Antibody variants against the Toprim domain of RecR

The surface covered by this antibody Fv lay across two helices of the Toprim domain of recombination protein RecR from Acidothermus cellulolyticus. Leucines from both helices formed a hydrophobic patch, bordered by charged side chains and by the loops leaving each helix.

Target sequence: TVLCVVEEPKDVVAIEKTREFHGRYHVLGGAISPIDGIGPDDLRIRELLQRLADGTVKELILATDPNLEGEATATYLARLVKPLGVRVTRLASGLP

Starting Fv: VH: EVTLKESGPALVKPTQTLTLTCTFSGFSLTDTGMGVGWIRQPPGKALEWLANIFWNDDKSYNPSLKNRLTISKDTSKNQVVLTMTNMDPVDTATYYCARATTKGLIVWGQGTMVTVSS VL: DIQMTQSPSSLSASVGDRVTITCLASEDIIILFAWYQQKPGKAPKLLIYAASNLHSGVPSRFSGSGSGTDYTLTISSLQPEDFATYYCQQYHGTAGTFGGGTKVEIK

Modelled complex:
């Protein structure tokens, strides 16, 4: 059971087009942006943690955008879930 | 059935290094999502979390104690080892190991009492 | 370093009473929060994880609520086997800080 975390619904479409991924998605609704005043509380992170709570998700793929905000969001999420024992993978930019 | 058992010395002198072993069965640290944590409880006092280690060798330590703690695993023996340096009488406590998951500390060992005195 | 302020430190109650225990976190822990029960001479047992999820085998009279910094354990009708010490724990980030405990005693 693999869960792919994306910023926006359109990112799901982009990843599905590659035909490389067959798991499920979690849409955060944005990315952490100090300039725009968007913090972790503004994203669907609580909902993500609820989805992880029963232990059925064994791998979390962080597929936020390859920019400053997307990397900050990925770093925050990786630190948050590290103590929970979930395998965390950062999706590299340049998906096929 | 999941079980965990702590082993180590019952008495340690101040400044010595404590080594505790958690031996467990009913799960493997080769299985994704599996972890072991260490917690201590001084007599009559609250629980204090010490460290976690997971199947992928991710480790977490109590920040106030991290300079004194080392956690490691031996997956072939179903064991996790905690080492705590520079023991002091205030470290006298019952030490527990527990299975750590996304649900927290779901199964605990019975604990082992460690007394630190001259 | 996240502090957990648990209250009350002790309470006396009768069988059948509704009991409420609270924990306040010094910062937002985003439901990464658990409740444990410990009887004298025994290891703790998990009651509730992720703030409100009942662990397998735990009676339905136990419930948890809260998010952010404020968390509550409720026992809707206290039973004789519920006289114990209860601990909250946050597991947000790297430090798994416990509250100071609440001893529930027979009145």
């Amino acid at each position: 059971t693999v869960l792919c975390v994306v910023e926006e619904p359109k990112d799901v479409v982009a990843i599905e087009k590659t035909r490389e991924f067959h798991g499920r998605y979690h849409v955060l609704g944005g990315a952490i942006s100090p300039i725009d005043g968007i913090g972790p509380d503004d994203l669907r992170i609580r909902e993500l943690l609820q989805r992880l709570a029963d232990g059925t998700v064994k791998e979390l793929i962080l597929a936020t955008d390859p920019n400053l905000e997307g990397e900050a969001t990925a770093t925050y999420l990786a630190r948050l879930v590290k103590p929970l024992g979930v395998r965390v993978t950062r999706l590299a930019s340049g998906l096929p | 059935e999941v079980t965990l058992k702590e082993s180590g010395p019952a008495l340690v002198k101040p400044t010595q290094t404590l080594t505790l072993t958690c031996t467990f069965s009913g799960f493997s640290l080769t299985d994704t999502g599996m972890g072991v944590g260490w917690i201590r409880q001084p007599p009559g006092k609250a629980l204090e979390w010490l460290a976690n280690i997971f199947w992928n060798d991710d480790k977490s330590y109590n920040p106030s104690l991290k300079n004194r703690l080392t956690i490691s695993k031996d997956t072939s023996k179903n064991q996790v080892v905690l080492t705590m340096t520079n023991m002091d009488p205030v470290d006298t406590a019952t030490y527990y190991c527990a299975r750590a998951t996304t649900k927290g500390l779901i199964v605990w060992g019975q604990g082992t009492m460690v007394t630190v005195s001259s | 370093d996240i502090q957990m302020t648990q209250s009350p430190s002790s309470l006396s109650a009768s069988v059948g009473d509704r009991v409420t225990i609270t924990c306040l976190a010094s910062e937002d822990i985003i439901i990464l929060f658990a409740w444990y029960q410990q009887k004298p001479g025994k290891a703790p047992k998990l009651l509730i994880y992720a703030a409100s999820n009942l662990h397998s085998g735990v009676p339905s009279r136990f419930s948890g609520s809260g998010s952010g910094t404020d968390y509550t354990l409720t026992i809707s009708s206290l039973q004789p086997e519920d006289f114990a010490t209860y601990y909250c724990q946050q597991y947000h980030g790297t430090a798994g800080t416990f509250g100071g405990g609440t001893k529930v005693e027979i009145k």

All structures and binding outcomes here were computed predictions, and none came from an experiment. Residues were numbered sequentially along each chain, without an antibody numbering scheme.

At the start, light Ile30, Ile31 and Leu32 of CDR-L1 gathered around target Leu49. Heavy Thr102 in CDR-H3 hydrogen-bonded to the backbone of target Leu52 and Ala53, while heavy Phe54 and Trp55 in CDR-H2 lay along the target stretch from Pro83 to Arg87. Each variant was built on the best design so far, called the template, and compared with it.

The first variant, heavy Met34 to Glu with heavy Trp55 to Val, was predicted to stabilize the complex and became the template. Position 34 in CDR-H1 had no persistent contact with the target as either residue, and valine gave up the tryptophan's packing against target Arg87. The contacts therefore did not explain the gain, and neither mutation could be credited alone.

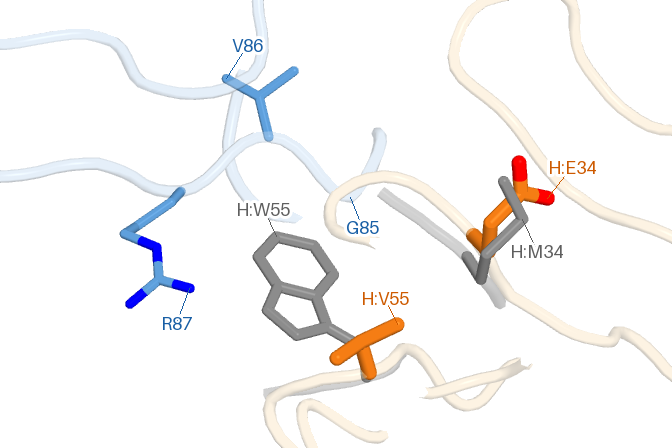
Heavy Trp55 to Val and Met34 to Glu are shown with target Gly85, Val86 and Arg87, with old side chains gray, new ones orange and target residues blue. In every panel, a dashed line is a polar contact in that particular model; only those that persist from model to model count as bonds in the text.

Heavy Ser60 to Tyr, in CDR-H2, was expected to help and was carried forward. Serine had made no lasting contact, whereas tyrosine reached target Pro83. Aromatic rings pack well against proline, and this added contact was the likely source of the gain.

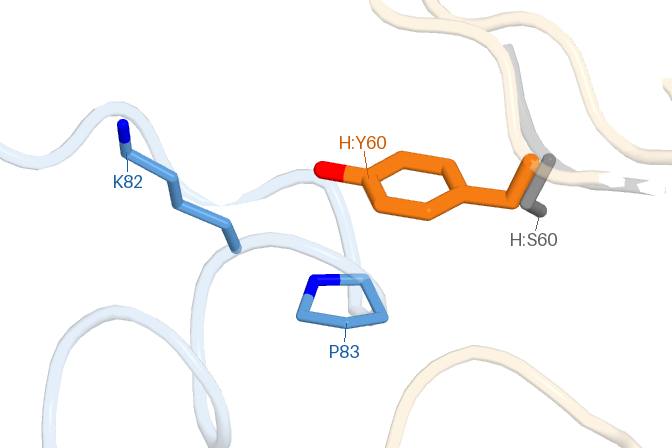
Heavy Ser60 to Tyr is shown with target Lys82 and Pro83.

Heavy Gly33 to Trp, in CDR-H1, was predicted to be deleterious and was dropped. Glycine had formed a main-chain hydrogen bond with target Gly85. Tryptophan lost that bond and leaned on target Lys58, while heavy Thr32 lost its own contact with that lysine and heavy Thr102 lost a hydrogen bond to the backbone of target Gly55. The indole was probably too bulky for the loop to sit closely.

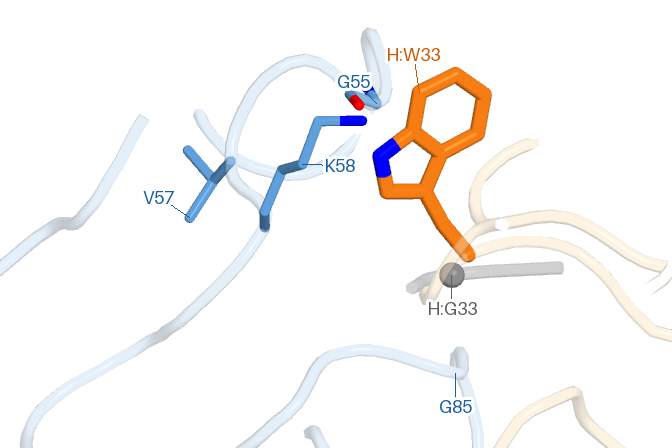
Heavy Gly33 to Trp is shown with target Gly55, Lys58 and Gly85.

Light Ile30 to Pro with light Leu32 to Val was expected to give a far weaker binder, so the template stayed. The original pair had covered target Arg46, Leu49, Leu80 and Leu84, but their replacements reached only Leu80. The Fv shifted, gaining a salt bridge from heavy Asp31 to target Lys58 but losing two hydrogen bonds from heavy Thr102 and the packing of heavy Phe54 on target Pro83. New polar contacts apparently could not make up for poorer coverage of the leucines.

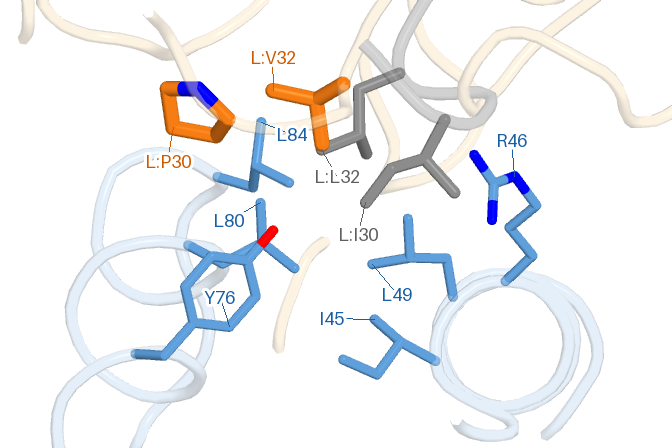
Light Ile30 to Pro and Leu32 to Val are shown with target Arg46, Leu49, Leu80 and Leu84.

Heavy Thr32 to Val with light Thr94 to Glu was predicted to be neutral and was not kept. Valine, similar in shape to threonine, rested against target Lys58 as before, and light position 94 in CDR-L3 only grazed target Pro83 in either form.

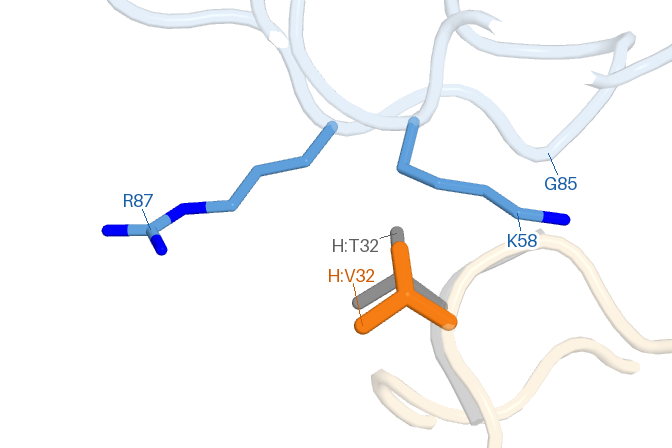
Heavy Thr32 to Val is shown with target Lys58, Gly85 and Arg87.

The pairing of heavy Lys103 to Arg and light Ile31 to Thr was predicted to destabilize the complex greatly and was set aside. Arginine kept the lysine's contact with target Asp54 and added hydrogen bonds to the backbone there and at Ala53, but neighboring heavy Thr102 lost two of its own. Light Ile31 had packed against target Arg46, Leu49 and Gln50, whereas threonine merely brushed Arg46. Either the lost packing or the rearranged CDR-H3 bonds could have been responsible.

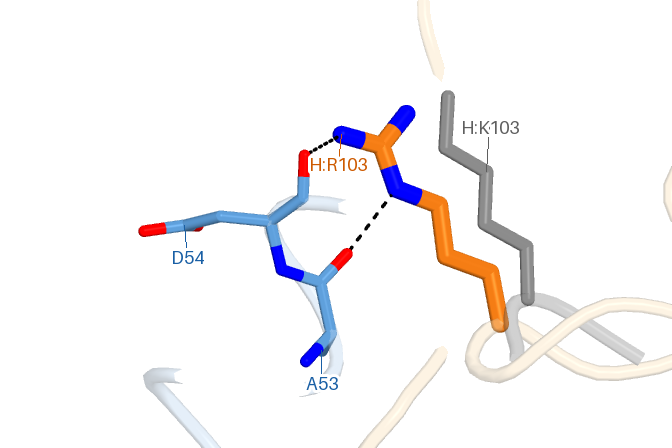
Heavy Lys103 to Arg is shown with target Ala53 and Asp54.

Heavy Thr102 to Met with light Asn53 to Tyr was expected to hurt badly, and the template was retained. Threonine had hydrogen-bonded to the backbone of target Leu52, Ala53 and Gly55. Methionine still lay against target Leu84 but traded those bonds for a main-chain bond to that leucine. In CDR-L2, the tyrosine made fuller contact with target Ala53. Backbone carbonyls left free at the end of a helix suit a small hydroxyl side chain, so losing threonine was the likelier cause.

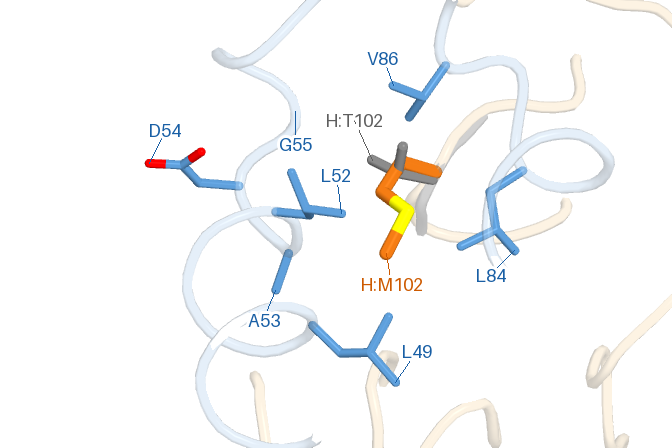
Heavy Thr102 to Met is shown with target Leu52, Ala53, Gly55 and Leu84.

Heavy Gly33 to Leu with heavy Val55 to Trp was predicted to be beneficial, and this variant became the template. Leucine preserved the main-chain bond to target Gly85 and added packing against target Gly55, Lys58 and Val86. The restored tryptophan lay against target Arg87, a favorable partner for an indole, and hydrogen-bonded to the Gly85 backbone. Together these gains seemed to outweigh the loss of the bond from heavy Thr102 to target Gly55.

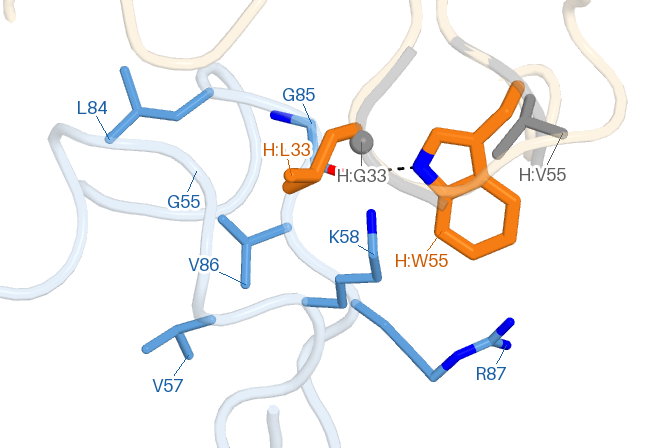
Heavy Gly33 to Leu and Val55 to Trp are shown with target Gly55, Lys58, Gly85, Val86 and Arg87.

With light Ile31 to Tyr alone, the Fv was expected to be a much weaker binder, and isoleucine stayed. Tyrosine held on to target Arg46 but not Leu49 or Gln50, and light Ile30 lost target Leu80. This helical face appeared to need a compact aliphatic side chain, which also fitted the earlier result with threonine.

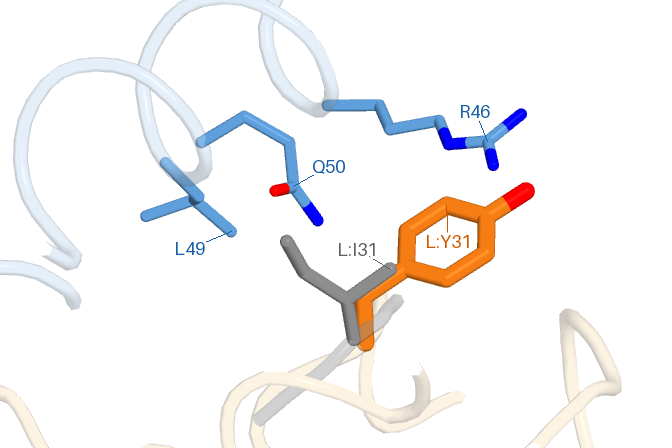
Light Ile31 to Tyr is shown with target Arg46, Leu49 and Gln50.

Heavy Leu33 to Tyr with light Asn53 to Thr was predicted to destabilize the complex and was discarded. Tyrosine kept the bond to target Gly85 and the contact with Gly55 but no longer packed against Lys58 or Val86. The light mutation removed only a glancing contact with target Ala53, so a poorly fitting ring at heavy position 33 was the more plausible explanation.

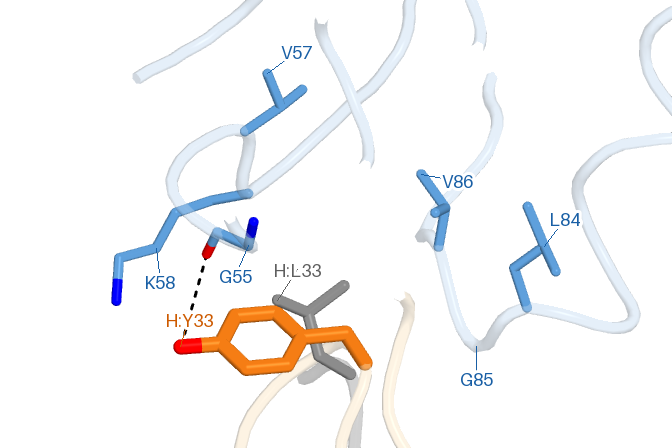
Heavy Leu33 to Tyr is shown with target Gly55, Lys58, Gly85 and Val86.

Combining heavy Leu33 to Trp with heavy Phe54 to Val was predicted to be strongly deleterious, and neither was adopted. Tryptophan lost the leucine's contact with target Val86, while valine reached target Gly85 but not Pro83 or Leu84. Heavy Thr32 also came off target Lys58, and light Leu32 off target Leu84, suggesting a disturbance that spread to both chains.

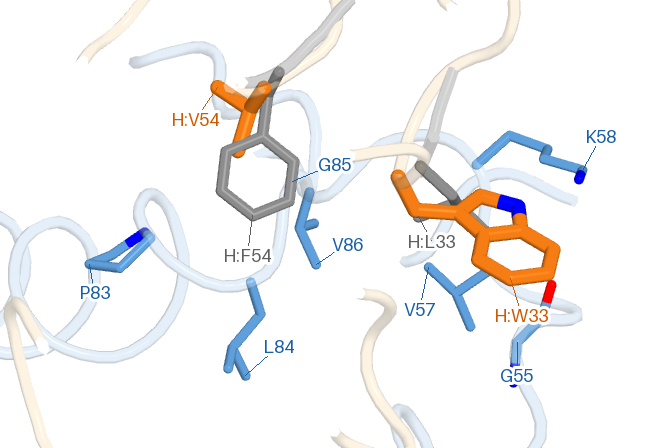
Heavy Leu33 to Trp and Phe54 to Val are shown with target Lys58, Pro83, Leu84, Gly85 and Val86.

On its own, heavy Phe54 to Val was predicted to be neutral, and the template kept phenylalanine. Valine only skimmed target Pro83 and Gly85, but heavy Trp55 gained packing on Gly85, perhaps in compensation. This pointed to the tryptophan at position 33, alone or in combination with valine, as the trouble in the preceding variant.

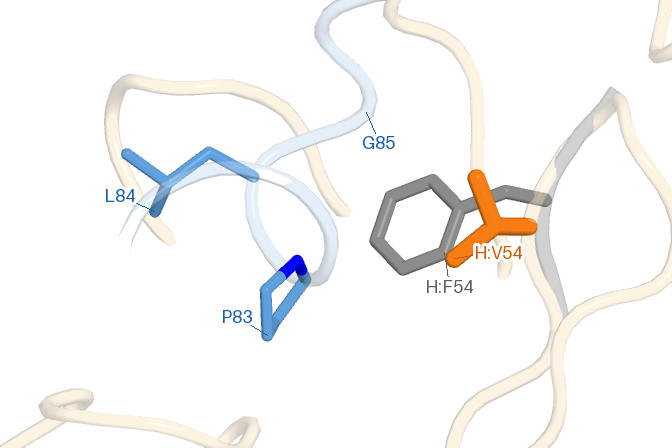
Heavy Phe54 to Val is shown with target Pro83, Leu84 and Gly85.

Heavy Leu33 to Gly with light Ser52 to Asp was expected neither to help nor to hurt, leaving the template unchanged. Light position 52 in CDR-L2 had no stable contact either way. Glycine gave up the leucine's packing but kept the bond to target Gly85, while heavy Thr102 regained its bond to target Gly55 and heavy Thr32 formed one to target Arg87. This apparently even trade hinted that heavy Trp55 had supplied much of the gain when it arrived with Leu33, although no variant isolated it.

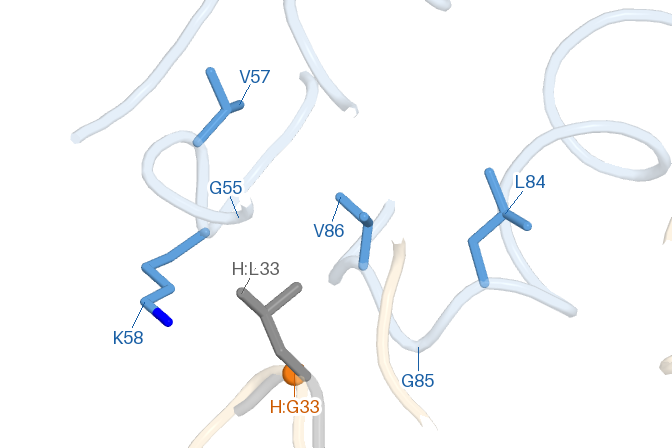
Heavy Leu33 to Gly is shown with target Gly55, Lys58, Gly85 and Val86.

Heavy Tyr60 to Gln was predicted to destabilize the complex severely, so tyrosine remained. Glutamine still lay against target Pro83, and the contacts alone did not explain so large a loss. Since serine had also ranked below tyrosine, the broad aromatic face probably mattered more than simply reaching the proline.

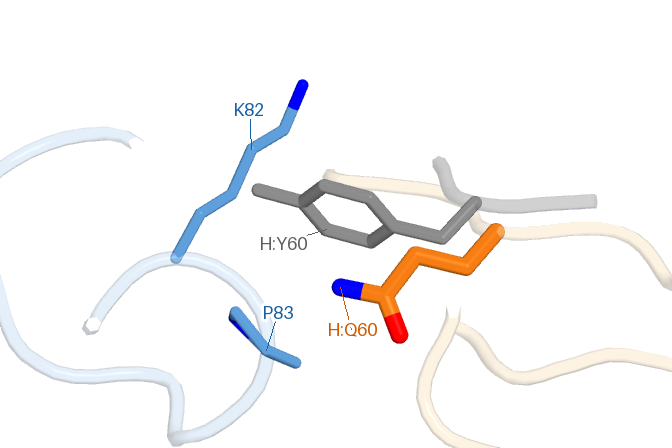
Heavy Tyr60 to Gln is shown with target Lys82 and Pro83.

Heavy Thr102 to Tyr with light Ile31 to Thr was expected to produce a far weaker binder and was not retained. In the template, heavy Thr102 had bonded to the backbone of target Ala53, and light Ile31 had covered target Arg46, Leu49 and Gln50. The variant could not be placed reliably on the target, so its contacts were unknown, but both positions had figured in earlier large losses.

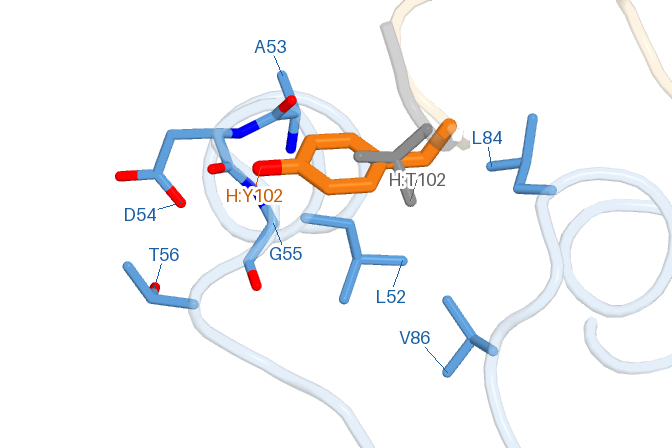
Heavy Thr102 to Tyr is shown with target Leu52, Ala53, Gly55 and Leu84, with the variant superimposed on the template's pose.

The best design was the eighth variant, which differed from the start by heavy Gly33 to Leu, Met34 to Glu and Ser60 to Tyr. It was expected to be a far stronger binder than the starting Fv, and its interface was modelled with confidence.

Final Fv: VH: EVTLKESGPALVKPTQTLTLTCTFSGFSLTDTLEGVGWIRQPPGKALEWLANIFWNDDKYYNPSLKNRLTISKDTSKNQVVLTMTNMDPVDTATYYCARATTKGLIVWGQGTMVTVSS VL: DIQMTQSPSSLSASVGDRVTITCLASEDIIILFAWYQQKPGKAPKLLIYAASNLHSGVPSRFSGSGSGTDYTLTISSLQPEDFATYYCQQYHGTAGTFGGGTKVEIK

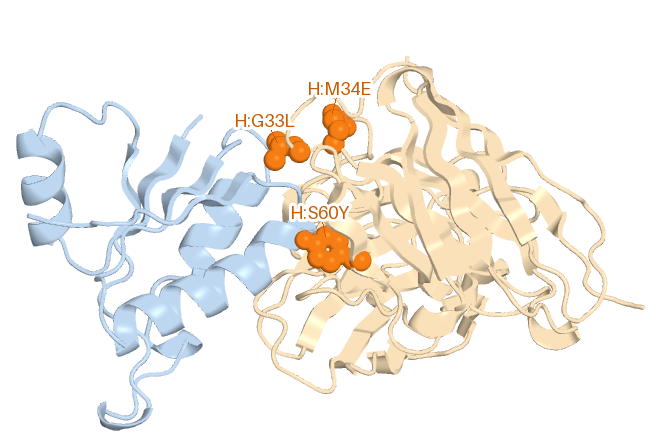
The whole final complex is shown with the target pale blue, the Fv pale orange and the side chains that differ from the start as orange spheres.

Overall, the predictions favored aliphatic side chains at light positions 30 to 32 over target Leu49, Leu80 and Leu84, with the clearest evidence for Ile31. On the heavy chain they favored an aromatic Tyr60 against target Pro83 and, judging from paired mutations, a small hydrogen-bonding Thr102 at the helix end near target Ala53 and Trp55 against target Arg87. Heavy position 33 did best as leucine or glycine with its main chain bonded to target Gly85, while heavy positions 32 and 54 tolerated valine and the role of heavy Glu34 remained unexplained. The predictions argued against aromatic rings at heavy position 33, larger residues in place of heavy Thr102, removing the ring at heavy position 60, and smaller, polar or aromatic replacements in the hydrophobic stretch of CDR-L1.